Substitutions in a minibinder designed against a Cryptosporidium SRP9 domain-containing protein

The starting design was a 92-residue minibinder modelled against an SRP9 domain-containing protein from Cryptosporidium, of which the sequence shown may be a single domain.

Target sequence: MVLFHDFREFETAGYSLYSENPTKTKLVIKIQKSKGNRLSLRITNNKHSVSHYYKTTKINQDIERLKELFSLFLN

Starting binder sequence: MSEKEKEYKINLIKSIIKEFLGMLPKEAELHFTIIFPNGDVNAVLLLKEGDKASIIHIRVDEDGDVEISMKSNLSYEEALKEFKKIESELLN

Computed backbone of the complex, before any changes:
Amino acid sequence: MVLFHDFREFETAGYSLYSENPTKTKLVIKIQKSKGNRLSLRITNNKHSVSHYYKTTKINQDIERLKELFSLFLN
Amino acid sequence: MSEKEKEYKINLIKSIIKEFLGMLPKEAELHFTIIFPNGDVNAVLLLKEGDKASIIHIRVDEDGDVEISMKSNLSYEEALKEFKKIESELLN
């Protein structure tokens, strides 16, 4: 699993994994109030996984990032 | 799980589904079921857009933490198989 500290680097790497094998790639989102409002993002297939997480305080910004990721996967 | 806790978790899932519906083309078909194993509330969504389908699984656990997972670019038959697999795992 590769952890990215920058969302755009995570997004680029994740889209690369998805493009390689769209039907075998899963997007996982976790919103963890029990861990101090951590938002965790993971794009994974059978071989590779990339991740990004941070403490969320601004829901509107988080929603736009989530919509962007979903749009990439839906297309 | 109390009825109040159950209602809270269902409302949270409804809010998430509403965001997904806002992202969908008008012609998209959405089917879902809600399953309540062991204090969790789960929604399993099958989204069909033309010849492609996606499976979305939303789980709200006992701590109120939310997990959303998605597979896309499936055929309808693949999506239905995944839907039934998740449903079976939840109904154990």

The binder's fourth strand lay alongside a target strand, with Val66, Ile68 and Met70 making backbone hydrogen bonds to target Ile31, Ile29 and Leu27, respectively. At one end, Asp65 hydrogen-bonded to target Lys33 and Ser34; at the other, the loop from Ser72 to Leu74 met target Tyr18, Pro22, Thr23 and Phe73. From the binder's first helix, Phe20 and Met23 rested against target Phe70, and Glu19 formed a salt bridge with target Lys67.

All structures and binding changes described here were computed from predicted interfaces rather than measured. Each mutant was made from, and compared with, the best design so far. Residues belong to the binder unless assigned to the target.

1. Lys71Arg was predicted to be strongly beneficial. Lys71, on the fourth strand, had lain against target Lys26; arginine kept that contact and added a hydrogen bond to the backbone of target Thr23. Its longer reach and multiple donors probably helped secure this end of the strand. Phe20 and Ile68 also gained contacts with target Leu74 and Phe70, respectively. This mutant became the best design so far.

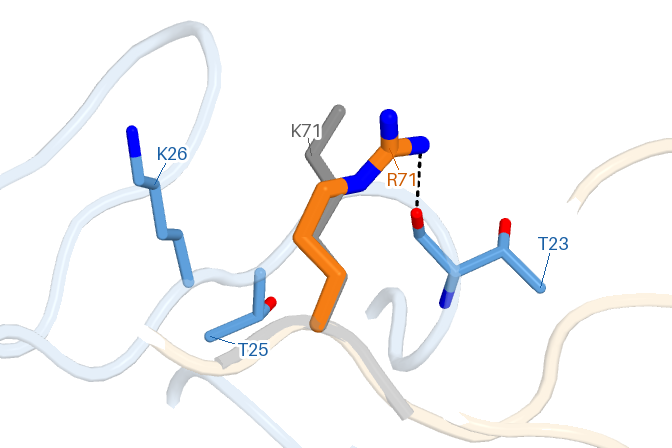
Lys71Arg beside target Thr23, Thr25 and Lys26, with the old side chain in gray, the new one in orange and target residues in blue. Dashes in these pictures mark polar contacts in a single prediction; a bond that most other predictions lack is treated as absent in the text.

2. Ile68Asp with Met70Tyr was expected to reduce affinity. Both original residues had paired with the target strand and touched target Phe70. The binder adopted another pose, in which neither replacement held a lasting contact. A charge and a bulky, polar-tipped ring may both have suited this hydrophobic patch poorly.

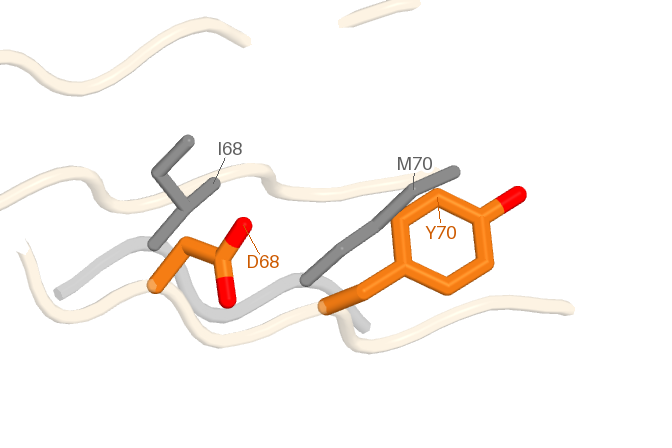
Met70Tyr and Ile68Asp after superposition of the two binders, with no target residue near enough to draw.

3. The mutant combining Asp65His and Ile68Pro was much less likely to bind, by the model. The binder sat differently, without the hydrogen bonds from Asp65 to target Lys33 and Ser34 or from Ile68 to target Ile29. Proline lacks the amide hydrogen used in strand pairing, a plausible cause, although the histidine may have contributed.

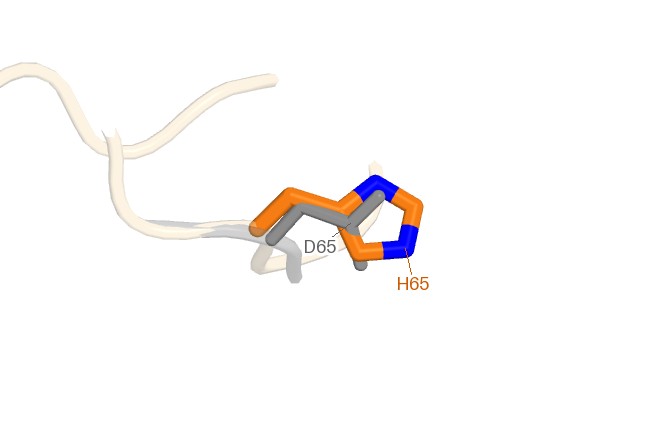
Asp65His after superposition of the two binders, with no target residue within drawing range.

4. With Glu49Asp and Glu67Lys, predicted binding was greatly reduced. Glu49, on the second strand, had only grazed target Leu74, whereas Glu67 had lain against target Val28 and Lys30. The model could not place the mutant reliably. Repulsion between the new lysine and target Lys30 was a possible explanation, though neither substitution was tested alone.

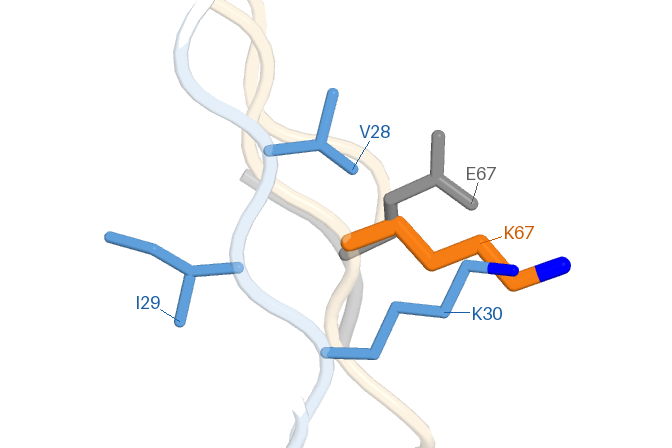
Glu67Lys overlaid on the earlier design's pose, beside target Val28, Ile29 and Lys30.

5. Val66Ala was predicted to be strongly deleterious. The backbone hydrogen bond to target Ile31 survived, and the only contact lost was between Phe20 and target Leu74, so the contacts did not readily explain so large an effect. Alanine favors strands less than valine and fills less space, which may have weakened the binder's pairing edge.

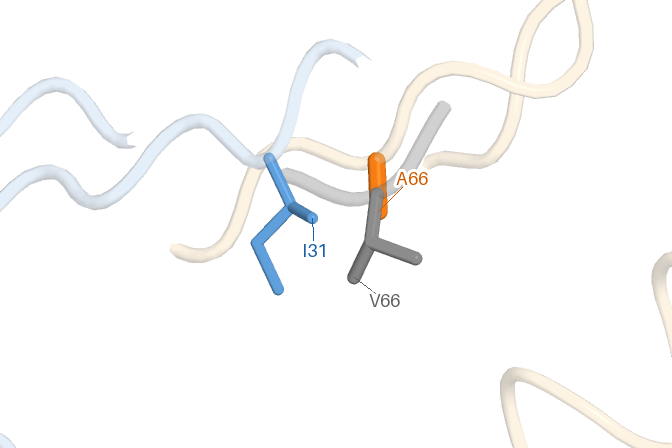
Val66Ala next to target Ile31.

6. Asp65Asn together with Ile68Phe was expected to hurt considerably. Asp65 had engaged target Gln32, Lys33 and Ser34, and Ile68 target Ile29 and Phe70, but no dependable arrangement emerged for the mutant. Asparagine removed a negative charge near target Lys33, while phenylalanine added bulk in the middle of the strand; either could have been responsible.

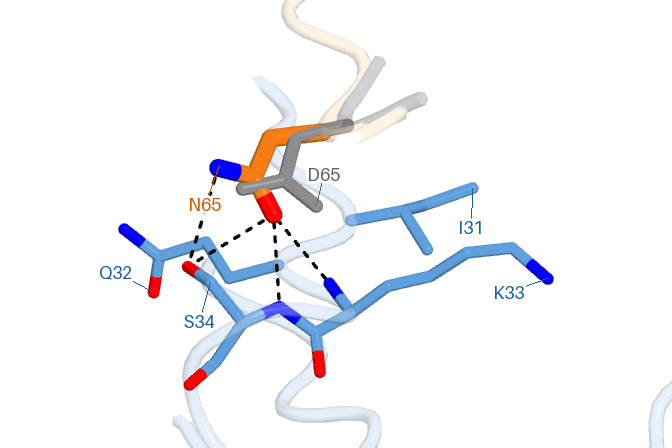
Asp65Asn with target Ile31, Gln32, Lys33 and Ser34.

7. Predicted binding was sharply reduced by Ile68Phe with Ser69Asp. Ser69 had made only glancing contact with target Lys26, Leu27 and Val28, and the mutant's placement was again uncertain. The recurrence of Ile68Phe cast suspicion on the larger ring, but aspartate, a poor strand former, may also have disturbed the pairing.

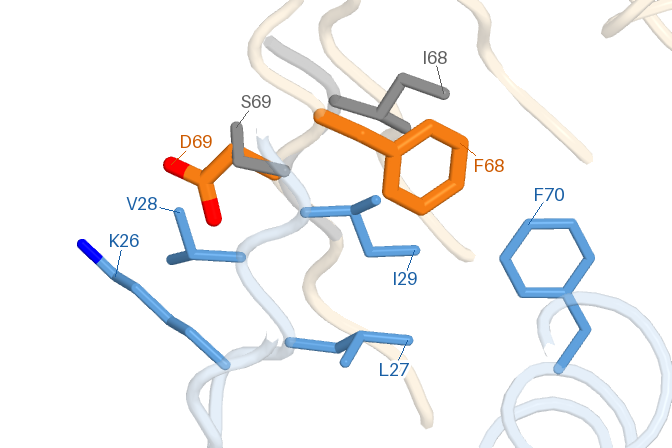
Ile68Phe and Ser69Asp with target Lys26 to Ile29 and Phe70.

8. Ser69Ala with Met70Leu was expected to enhance affinity. Alanine, like serine, only brushed the target strand. Leucine retained the backbone hydrogen bond to target Leu27 and the contacts with target Phe70 and Phe73, while trading a contact with target Leu74 for one with Leu27. Its branched, less flexible side chain may have fitted this hydrophobic cluster better, although the alanine's share was unknown. Phe20 and Ile68 lost the contacts gained in the first mutant. Both substitutions joined Arg71 in the best design so far.

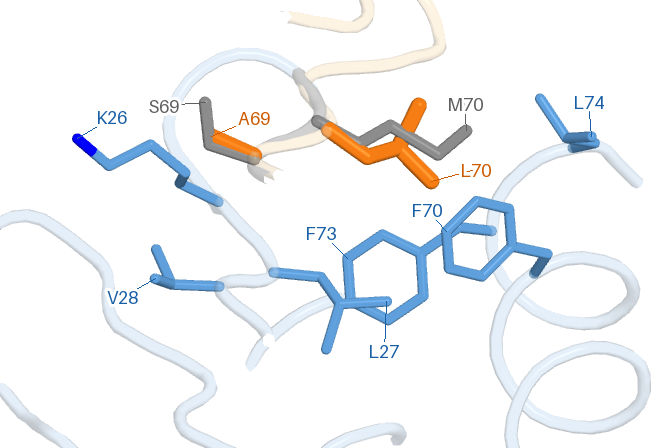
Met70Leu and Ser69Ala with target Lys26, Leu27, Val28, Phe70, Phe73 and Leu74.

9. Met23Glu was predicted to be neutral and was not retained. Met23 had reached from the first helix to target Lys67, Phe70 and Ser71. Glutamate made no persistent contact, even with that lysine, while Phe20 gained one with target Ile29. The methionine's contacts therefore appeared dispensable or readily compensated.

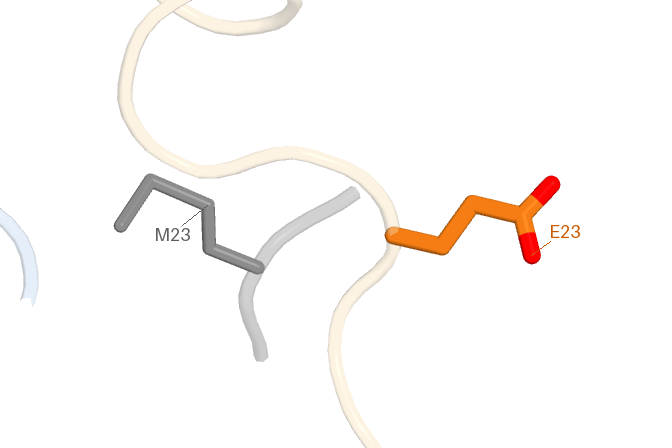
Met23Glu after superposition of the two binders, with no target residue close enough to show.

10. Asp63His with Leu70Lys made the design far less likely to bind, by the model. Asp63, in a loop, had merely skimmed target Ser34, whereas Leu70 had nestled among target Leu27, Phe70 and Phe73. The binder shifted, neither new residue stayed in touch with the target, and Met23 lost its contacts too. The cost of burying a charge at position 70 seemed the likelier cause.

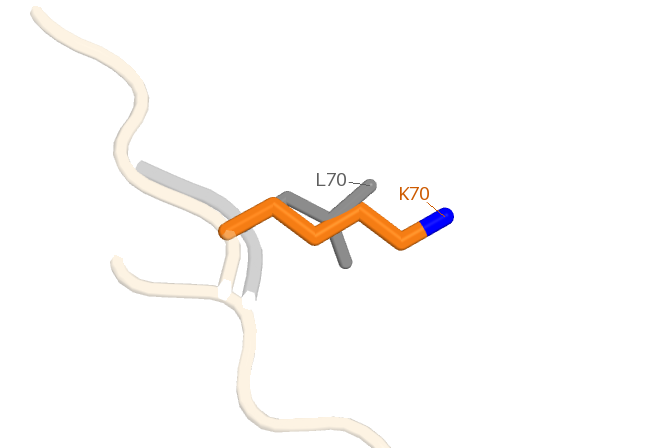
Leu70Lys after superposition of the two binders, with no target residue near enough to include.

11. Ser72Met was predicted to be deleterious. In the loop after the fourth strand, serine had hydrogen-bonded to target Tyr18 and the backbone of target Phe73. Methionine lost both bonds and lay against target Phe73 and Leu74, while Leu70 lost touch with target Phe73 and Met23 with target Ser71. The larger side chain may have crowded this corner and loosened neighboring packing.

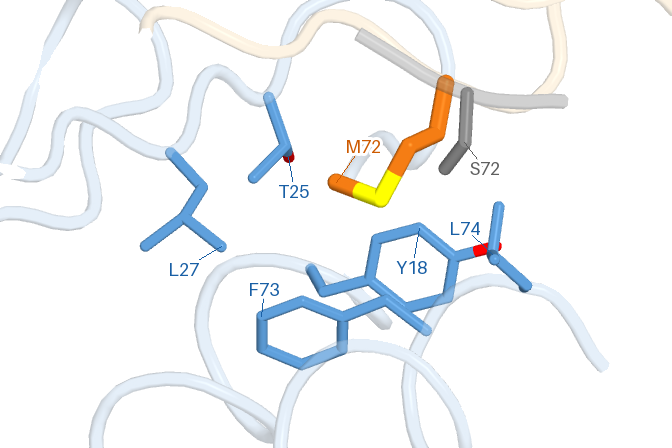
Ser72Met among target Tyr18, Thr25, Leu27, Phe73 and Leu74.

12. Tyr8Val and Glu19Asp, both in the first helix, were together expected to hurt. The faint contact between Tyr8 and target Lys33 disappeared. Glu19 had touched target Ile63 and formed a salt bridge with target Lys67, but the shorter aspartate scarcely reached either. Lost packing, or the weaker preference of both replacements for helices, could have accounted for the result.

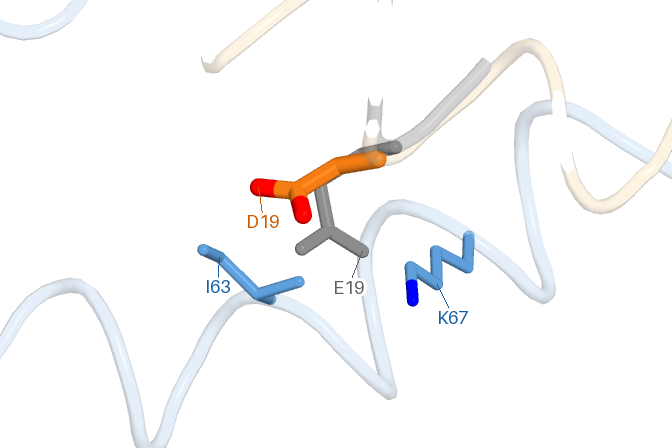
Glu19Asp with target Ile63 and Lys67.

13. Phe20Met with Val66Ile left predicted binding essentially unchanged, and the pair was not adopted. Methionine still met target Phe70 and isoleucine kept the backbone hydrogen bond to target Ile31, although Met23 lost contact with target Ser71. Unlike alanine, isoleucine preserved the branched, strand-favoring character of position 66, which may explain its tolerance.

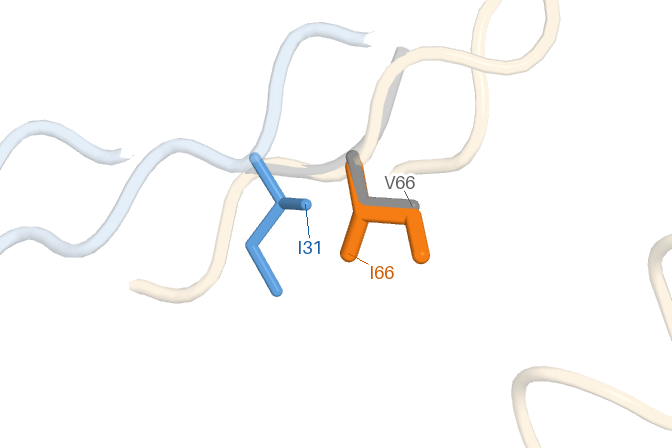
Val66Ile next to target Ile31.

14. Met23Glu with Asn73Gly was expected neither to help nor to hurt, and was not carried forward. Position 23 again lost its contacts, and glycine gave up the asparagine's contact with target Pro22, only grazing target Tyr18 and Thr23. New contacts from Phe20 to target Ile29 and from Ile56 to target Phe70 may have offset these losses.

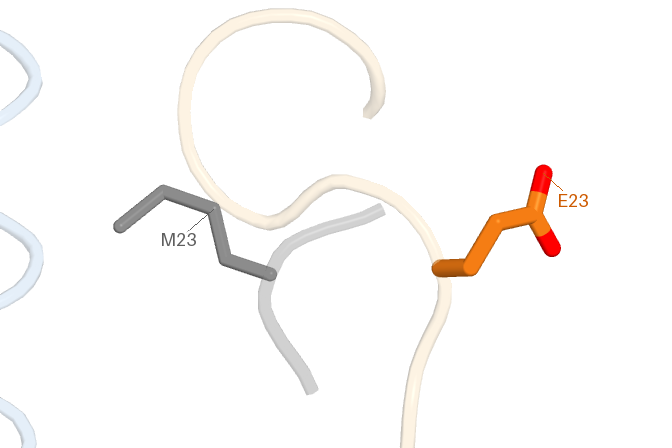
Met23Glu after superposition of the two binders, with no target residue in range.

15. Ile68Phe with Leu70Ile was expected to reduce affinity markedly. Both backbone hydrogen bonds persisted, and Phe68 and Ala69 gained contacts with target Ile29 and Lys26, respectively. However, Ile70 no longer reached target Phe73, and Met23 lost target Ser71. These modest changes explained the large effect only in part; a poorer side-chain fit at either position was plausible.

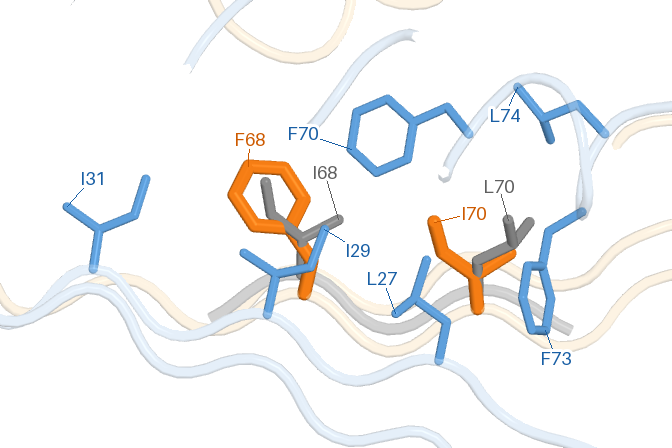
Leu70Ile and Ile68Phe with target Leu27, Ile29, Ile31, Phe70, Phe73 and Leu74.

16. By the model, the mutant carrying Asp65His and Leu74Glu was much less likely to bind. It took up a different pose, losing the hydrogen bonds of Asp65 to target Lys33 and Ser34 and the contact of Leu74 with target Thr23. Altering both ends of the paired segment may have freed it from the target, but the two effects could not be separated.

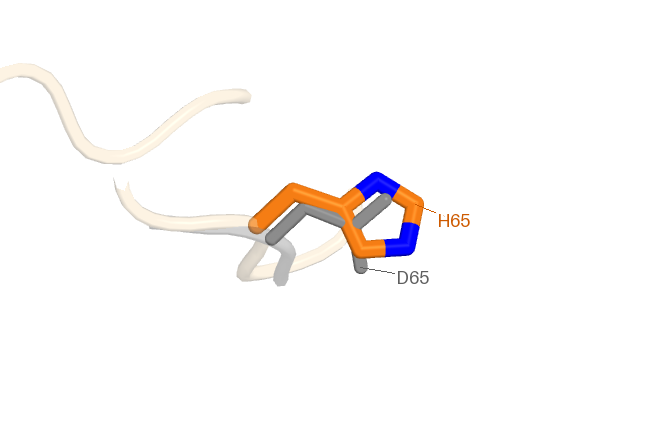
Asp65His after superposition of the two binders, with no target residue sufficiently near to draw.

17. Predicted binding was unchanged by Glu19Val, which was not kept. Valine gave up the salt bridge and the contact with target Ile63 but still rested against target Lys67. The charge pair thus seemed unnecessary, suggesting that the result for Tyr8Val with Glu19Asp reflected something beyond its loss.

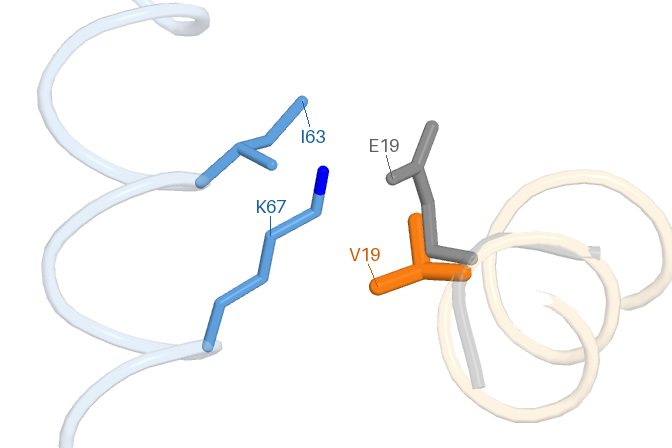
Glu19Val with target Ile63 and Lys67.

18. Glu19Leu with Ser72Ala was predicted to be neutral and was not adopted. Leucine touched target Ile63 and Lys67 without a salt bridge. Alanine stayed against target Phe73 but lost both of the serine's hydrogen bonds. Since methionine had lost the same bonds, size probably mattered more than hydrogen bonding at position 72, unless the leucine masked a cost.

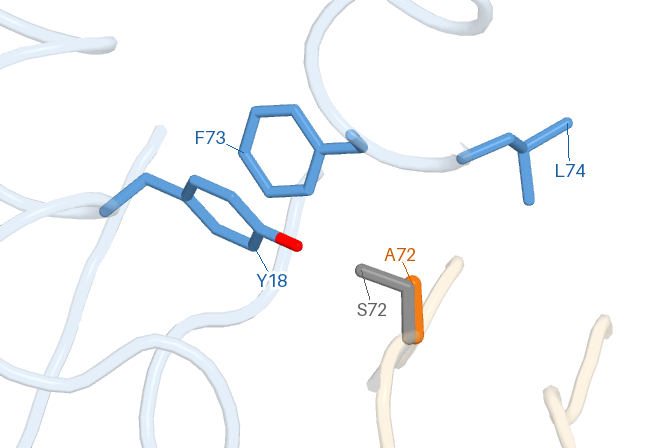
Ser72Ala with target Tyr18, Phe73 and Leu74.

The best design overall was the eighth mutant, carrying Ser69Ala, Met70Leu and Lys71Arg. Its interface was predicted with confidence, and by the model it was far more likely to bind than the starting design.

Final binder sequence: MSEKEKEYKINLIKSIIKEFLGMLPKEAELHFTIIFPNGDVNAVLLLKEGDKASIIHIRVDEDGDVEIALRSNLSYEEALKEFKKIESELLN

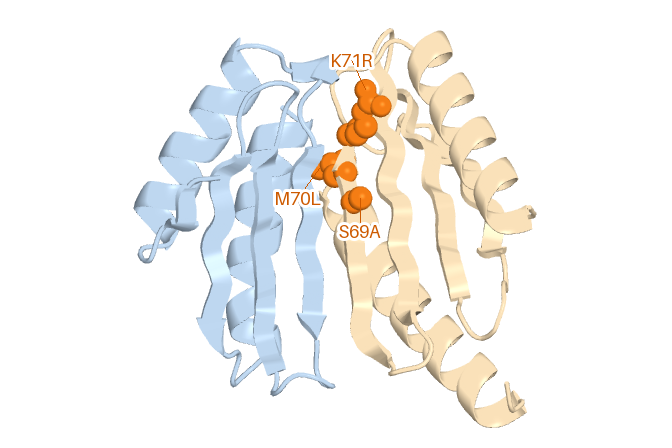
The final complex, with the target in pale blue, the binder in pale orange and side chains that differ from the start as orange spheres.

Taken together, the predictions favored a binder strand paired with target Leu27, Ile29 and Ile31 and lined with well-fitting aliphatic side chains: valine or isoleucine at position 66, isoleucine at 68, and leucine at 70 against target Phe70 and Phe73. They also favored arginine at 71, reaching the backbone of target Thr23, and a small residue at 72. Asp65 and Glu67, near target Lys33 and Lys30, appeared worth preserving, although both were changed only in double mutants. The first helix was more permissive, accepting valine or leucine at 19, methionine at 20 and glutamate at 23. The predictions argued against alanine at 66 and methionine at 72 and, on evidence from paired substitutions alone, against aspartate, proline or phenylalanine at 68 and lysine, tyrosine or isoleucine at 70.